Nanobody variants against a Parcubacteria sortase family protein

The surface covered by this nanobody was made mostly of loops, with hydrophobic side chains lying beside stretches of exposed backbone. It belongs to a sortase family protein from the unclassified Parcubacteria group, and the sequence may be a single domain of that protein. All structures and binding outcomes here came from prediction, and none was measured in an assay.

Target: MAASALAPIVSELPTKIEIPDISLAAVIVNPTTTDIPSLDEKLLKGVVRYPTSAKLGEDGNVVLFGHSSYLPVVKNQAYKTFNGIQKLAMGDVVTVYSSATAYTYRVRSVVEEKADDNTAIPLSVAGKVLTLVTCNSFGQKTDRFVVVADFVESHSVST

Starting nanobody: QVQLQESGGGLVQAGGSLRLSCAASGQTFSINSMGWFRQAPGKEREFVALIILRLGLAYYADSVQGRFTISRDNAETTVYLQMNSLKPEDTAVYYCAASLTDPRRGRENWDYWGQGTQVTVSS

Numbering is sequential along each chain, with no antibody scheme. At the start, the binder's CDR2 made most of the contacts, with others from CDR3 and the framework. Every mutation was in the binder, and each variant was built on the best design so far and compared with it.

The first variant was L57M/A58I. In CDR2, L57 lay against the target's Y50, F65, I121 and L123, and A58 made backbone hydrogen bonds with I121 and L123. Introduced into this binder, the pair was a predicted setback. I58 kept those bonds and reached the target's A120, but M57 lost I121, and a few contacts elsewhere disappeared. Flexible methionine may have filled this hydrophobic patch less well than branched leucine, though the mutations were not separated.

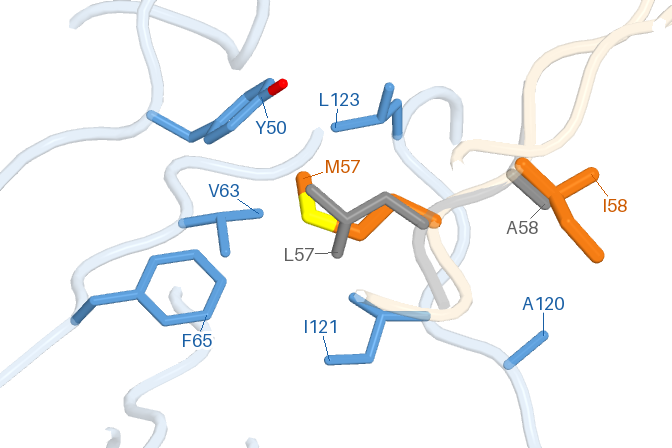
L57M/A58I beside the target's Y50, F65, A120, I121 and L123, with old side chains gray, new ones orange and target residues blue. Each close-up shows one of several predicted models, with close polar atoms joined by dashes; the text goes by what most predictions agree on, which may be fewer bonds.

Y59R changed a CDR2 tyrosine that touched only the target's L123. After this mutation, the binder was predicted to bind tighter. Arginine stayed against L123 and added hydrogen bonds to the target's T52, including its backbone. A side chain able to bond with a polar neighbor probably suited this spot better. Y59R was carried forward.

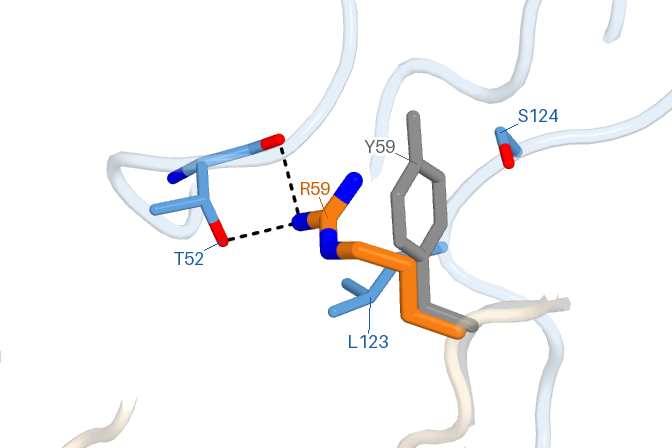
Y59R with the target's T52, L123 and S124.

R54T/D102I altered CDR2 and CDR3 together. R54 ran along the target's G139, Q140 and K141 and hydrogen-bonded to the G139 backbone, while D102 touched and hydrogen-bonded to the target's T34. On this prediction, the pair would make binding much weaker. T54 touched G139 and made a backbone bond with K141, and I102 met T34 without bonding. Either lost hydrogen bond could have contributed.

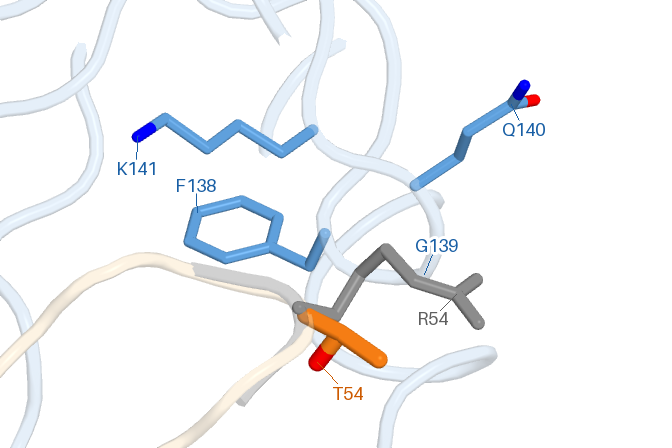
R54T with the target's F138, G139, Q140 and K141.

D102M then replaced the same aspartate alone, at its contact with the target's T34. With it introduced, the model showed far looser binding. Methionine still touched T34 but made no hydrogen bond, and a new bond from the binder's N74 to the target's N118 did not compensate. A long nonpolar side chain seemed a poor fit beside this threonine.

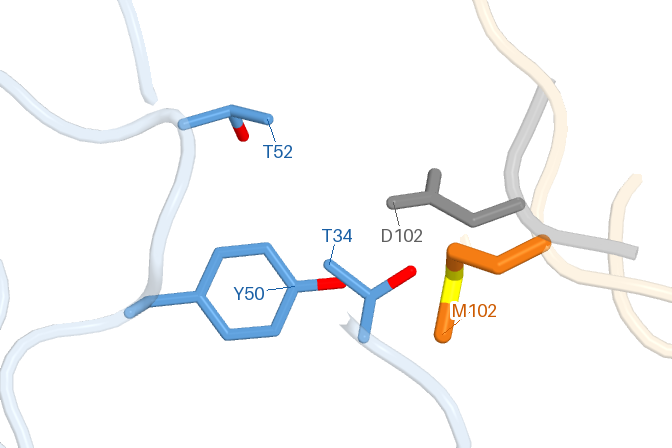
D102M with the target's T34, Y50 and T52.

R59Y/R107P restored the tyrosine in place of R59, which bonded to the target's T52, and changed a CDR3 arginine with no steady target contact. The prediction was that the pair weakened binding. Y59 touched the target's L123 and S124 without hydrogen bonds, and P107 made no steady contact. This agreed with the Y59R result, although proline may also have affected the shape of CDR3.

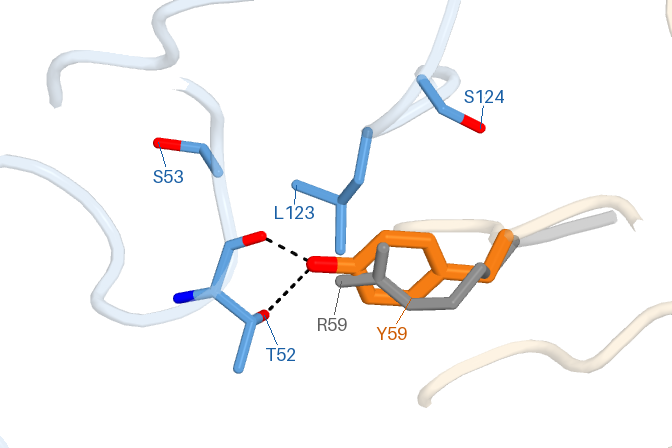
R59Y with the target's T52, S53, L123 and S124.

In N32F/A58I, the CDR1 asparagine had no steady contact, and A58 held the target's I121 and L123 through its backbone. In terms of predicted binding, this was an improvement over the best design so far. F32 reached the target's T34 and I36, while I58 kept the backbone bonds and covered A120 and P122. The binder's L55 also gained the target's F65. Added hydrophobic contact was the likely benefit, though neither mutation could be credited alone. Both were carried forward.

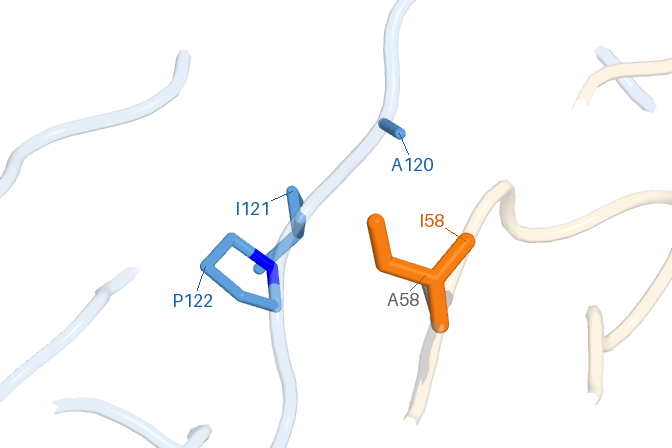
A58I with the target's A120, I121 and P122.

R54A shortened the arginine that lay along the target's G139 and Q140 and bonded to the G139 backbone. Introduced into this binder, it was a large predicted setback. Alanine kept only a touch on G139, and the binder's L55 and D102 lost contacts too. The arginine's reach and hydrogen bond probably helped seat the surrounding interface.

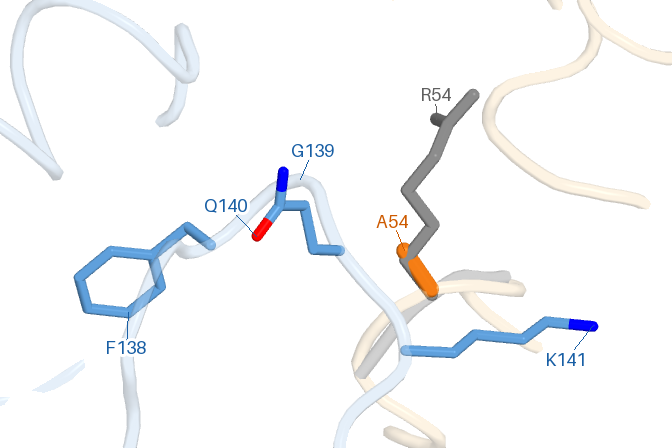
R54A with the target's F138, G139, Q140 and K141.

G56K/L57Y changed a glycine whose backbone bonded with the target's I121, along with the leucine against Y50, F65, I121 and L123. After these mutations, the binder was expected to bind far more loosely. The model could not place it reliably, so no new contacts could be read. Tyrosine may have been too large for the leucine's site, or lysine unwelcome near the target's R144.

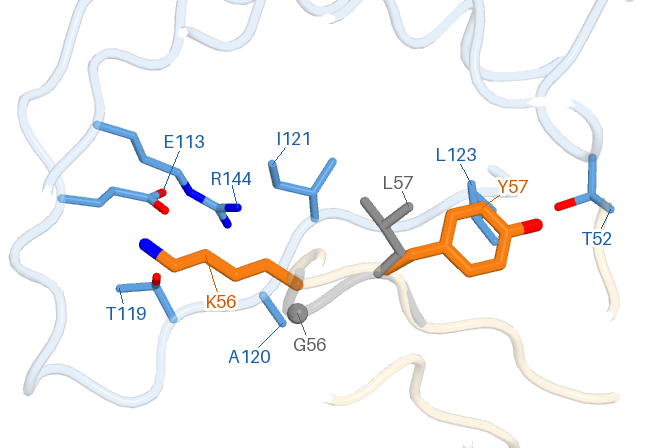
G56K/L57Y laid onto the earlier design's pose, with the target's T52, E113, T119, A120, I121, L123 and R144.

F32Y/D102N made two chemically small changes. F32 touched the target's T34 and I36, and D102 by now hydrogen-bonded to T34, Y50 and T52. On this prediction, the pair would make binding much weaker. Y32 bonded to the target's Y50 but left I36, and N102 kept only T34. The new hydroxyl and the amide may each have disturbed the arrangement around Y50, and their effects could not be separated.

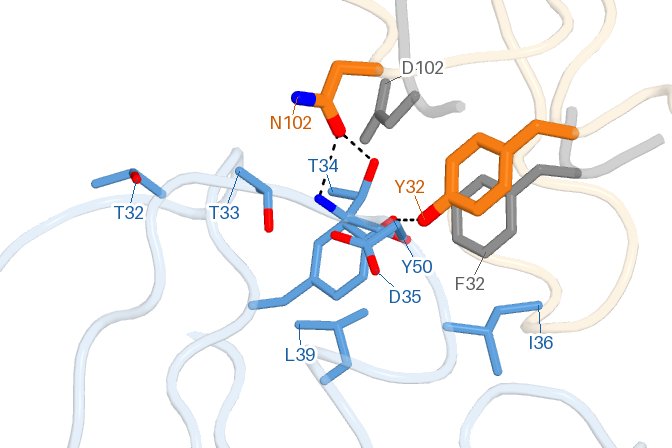
F32Y/D102N with the target's T32, T34, I36, L39 and Y50.

R54T/G56M replaced the arginine on the target's G139 and Q140 and the glycine paired with I121. With both introduced, the model showed looser binding. T54 bonded to the backbone of the target's F138 but lost Q140. M56 kept the I121 bond and spread over N118, T119 and A120, while the binder's R72 lost its bonds to that loop. Given the R54A result, losing the arginine was the likelier cause.

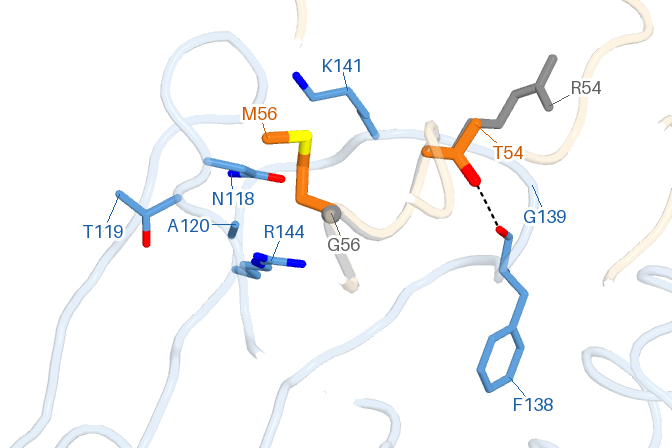
R54T/G56M with the target's N118, T119, A120, F138, G139 and K141.

L55Y changed a CDR2 leucine that sat among the target's Y50, F65 and F138, with a backbone bond to R144. The prediction was that it greatly weakened binding. Tyrosine kept F138 and the backbone bond but lost Y50 and F65. Its long, flat ring probably could not settle into this aromatic cluster as leucine had.

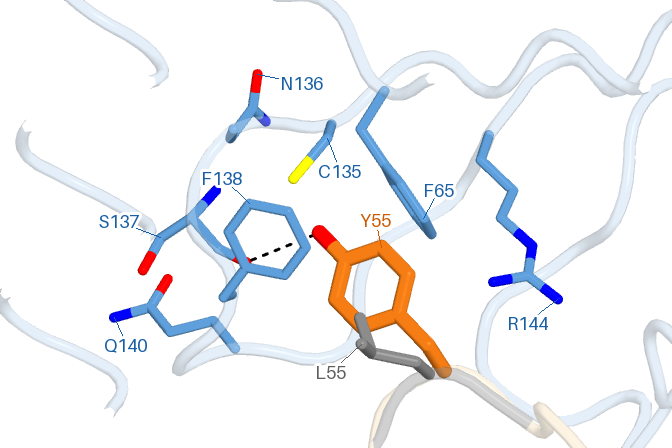
L55Y with the target's F65, S137, F138, Q140 and R144.

D102W replaced the aspartate bonded to the target's T34, Y50 and T52. In terms of predicted binding, it was a large step backward from the best design so far. No dependable binding arrangement emerged. Tryptophan was plausibly too bulky for a site that had held a short side chain.

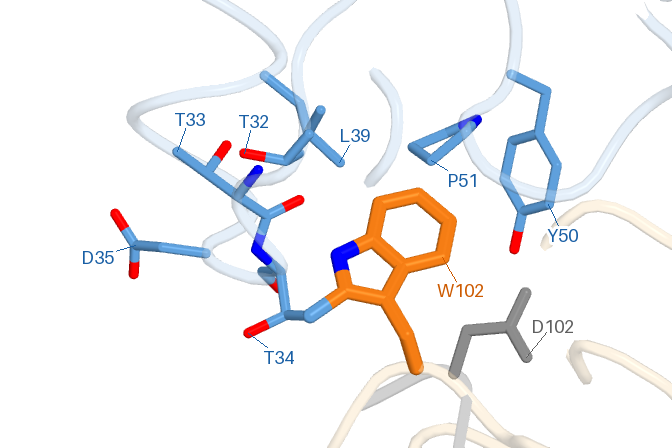
D102W with the target's T32, T33, T34, L39, Y50 and P51.

I52L/L55P changed a CDR2 isoleucine that only grazed the target's Y50, and the leucine among Y50, F65 and F138. Introduced into this binder, the pair was a large predicted setback. L52 met Y50 and P55 kept all the leucine's partners, so contacts at the mutated sites did not explain the result. The binder's D102 did lose some contacts, and proline may have strained CDR2.

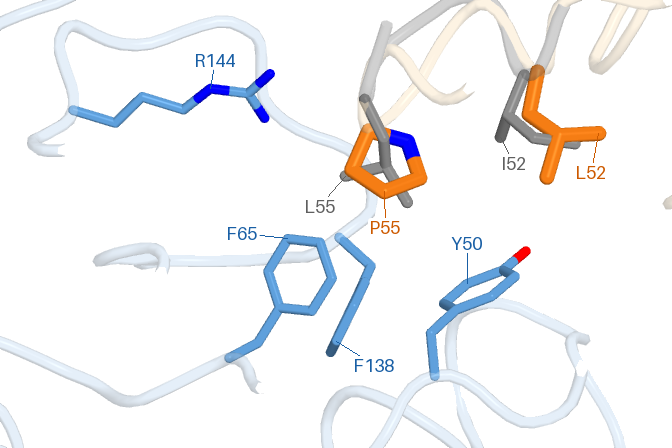
I52L/L55P with the target's Y50, F65, F138 and R144.

G56Y/R59N replaced the glycine paired with the target's I121 and an arginine that now touched L123 and bonded to T52 and S124. After these mutations, the binder was predicted to bind tighter. Y56 kept the backbone bond and lay across the target's N118, T119 and A120, although the binder's R72 lost its bonds there. N59 gave up T52 but retained L123 and S124. Covering more of the loop may have provided the gain, but neither mutation was tested alone. Both were carried forward.

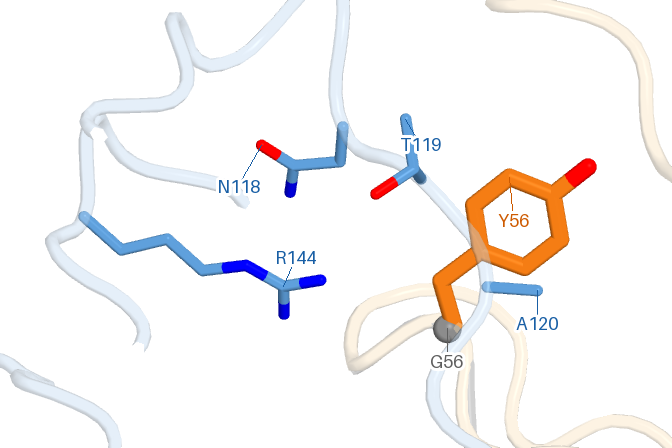
G56Y with the target's N118, T119, A120 and R144.

L57A/R105I changed the leucine against the target's Y50, F65, I121 and L123, and a CDR3 arginine that just brushed S124. On this prediction, the pair would make binding much weaker. The model found no reliable placement for the binder. Since R105 had made so little contact, an underfilled hydrophobic site at position 57 was the more plausible cause.

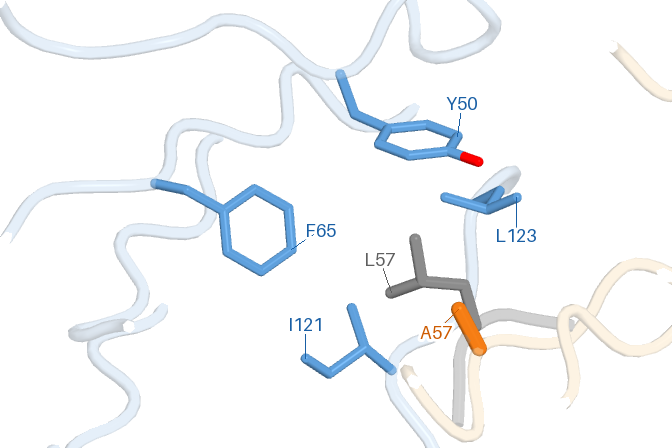
L57A with the target's Y50, F65, I121 and L123.

Y56V/D102V replaced the tyrosine over the target's N118, T119 and A120 and the aspartate bonded to T34, Y50 and T52. With both introduced, the model showed roughly steady binding. V56 kept the tyrosine's partners. V102 touched T34 and Y50 and made a backbone bond with T34, while the binder's T101 gained the target's T34 and D35. Compact valine may have made up for lost hydrogen bonds through close packing, so a charge at 102 was apparently not essential here. The variant was not carried forward.

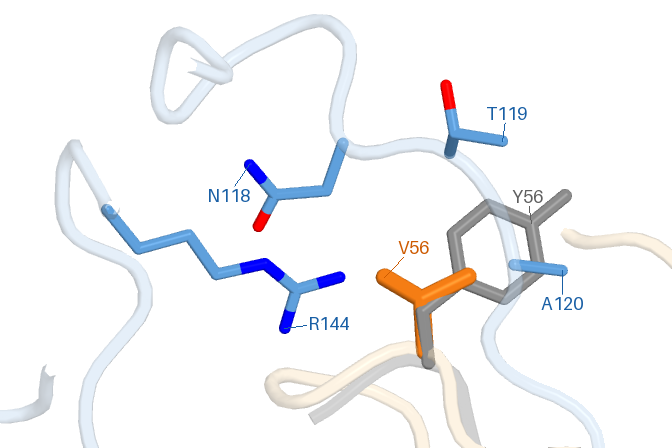
Y56V with the target's N118, T119, A120 and R144.

D102R/R105N again changed the aspartate at the target's T34, Y50 and T52, together with the arginine brushing S124. The prediction was that the pair weakened binding. R102 made only glancing contact with the target's D35 and P37, N105 had no steady contact, and the binder's R104 lost T52. Arginine was probably too long to occupy the aspartate's site.

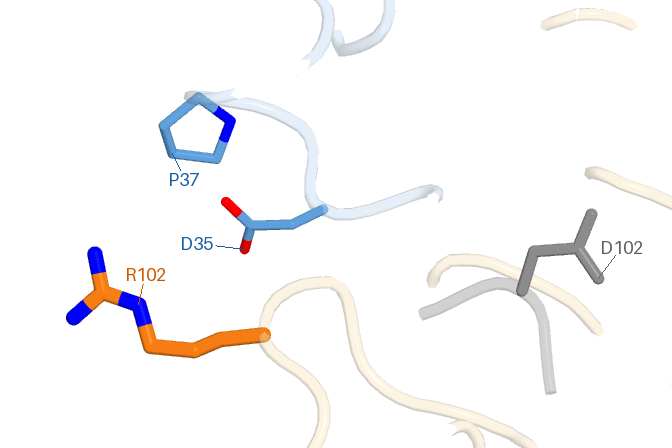
D102R with the target's D35 and P37, the old binder laid onto the new pose.

The best design overall came from the G56Y/R59N variant and differed from the start by N32F/G56Y/A58I/Y59N. It was predicted to bind far better than the starting nanobody, with a confidently modelled interface that included a salt bridge from its framework E76 to the target's K141.

Final nanobody: QVQLQESGGGLVQAGGSLRLSCAASGQTFSIFSMGWFRQAPGKEREFVALIILRLYLINYADSVQGRFTISRDNAETTVYLQMNSLKPEDTAVYYCAASLTDPRRGRENWDYWGQGTQVTVSS

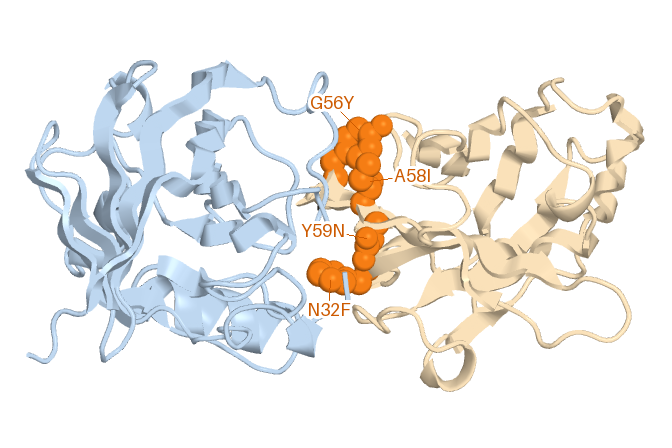
The whole final complex, with the target pale blue, the binder pale orange and side chains that differ from the start as orange spheres.

For this target, the predictions favored an interface carried by the binder's CDR2. They favored leucines at 55 and 57 against the target's Y50, F65, F138, I121 and L123, and backbone bonds from 56 and 58 to the target's I121 and L123. Arginine was preferred at 54, where it reached the target's G139 and Q140. Tyrosine or valine at 56, isoleucine at 58 and phenylalanine at 32 added contact area, although their support came from paired mutations. Position 59 did best with a side chain that hydrogen-bonded to the target's T52 or S124, as arginine and asparagine did. Position 102 favored a short side chain against the target's T34 and Y50, either aspartate or, alongside V56, valine. Size alone did not suffice there, since variants with asparagine or isoleucine also fell behind. The predictions argued against shortening R54, replacing either leucine, or putting a long or bulky residue at 102.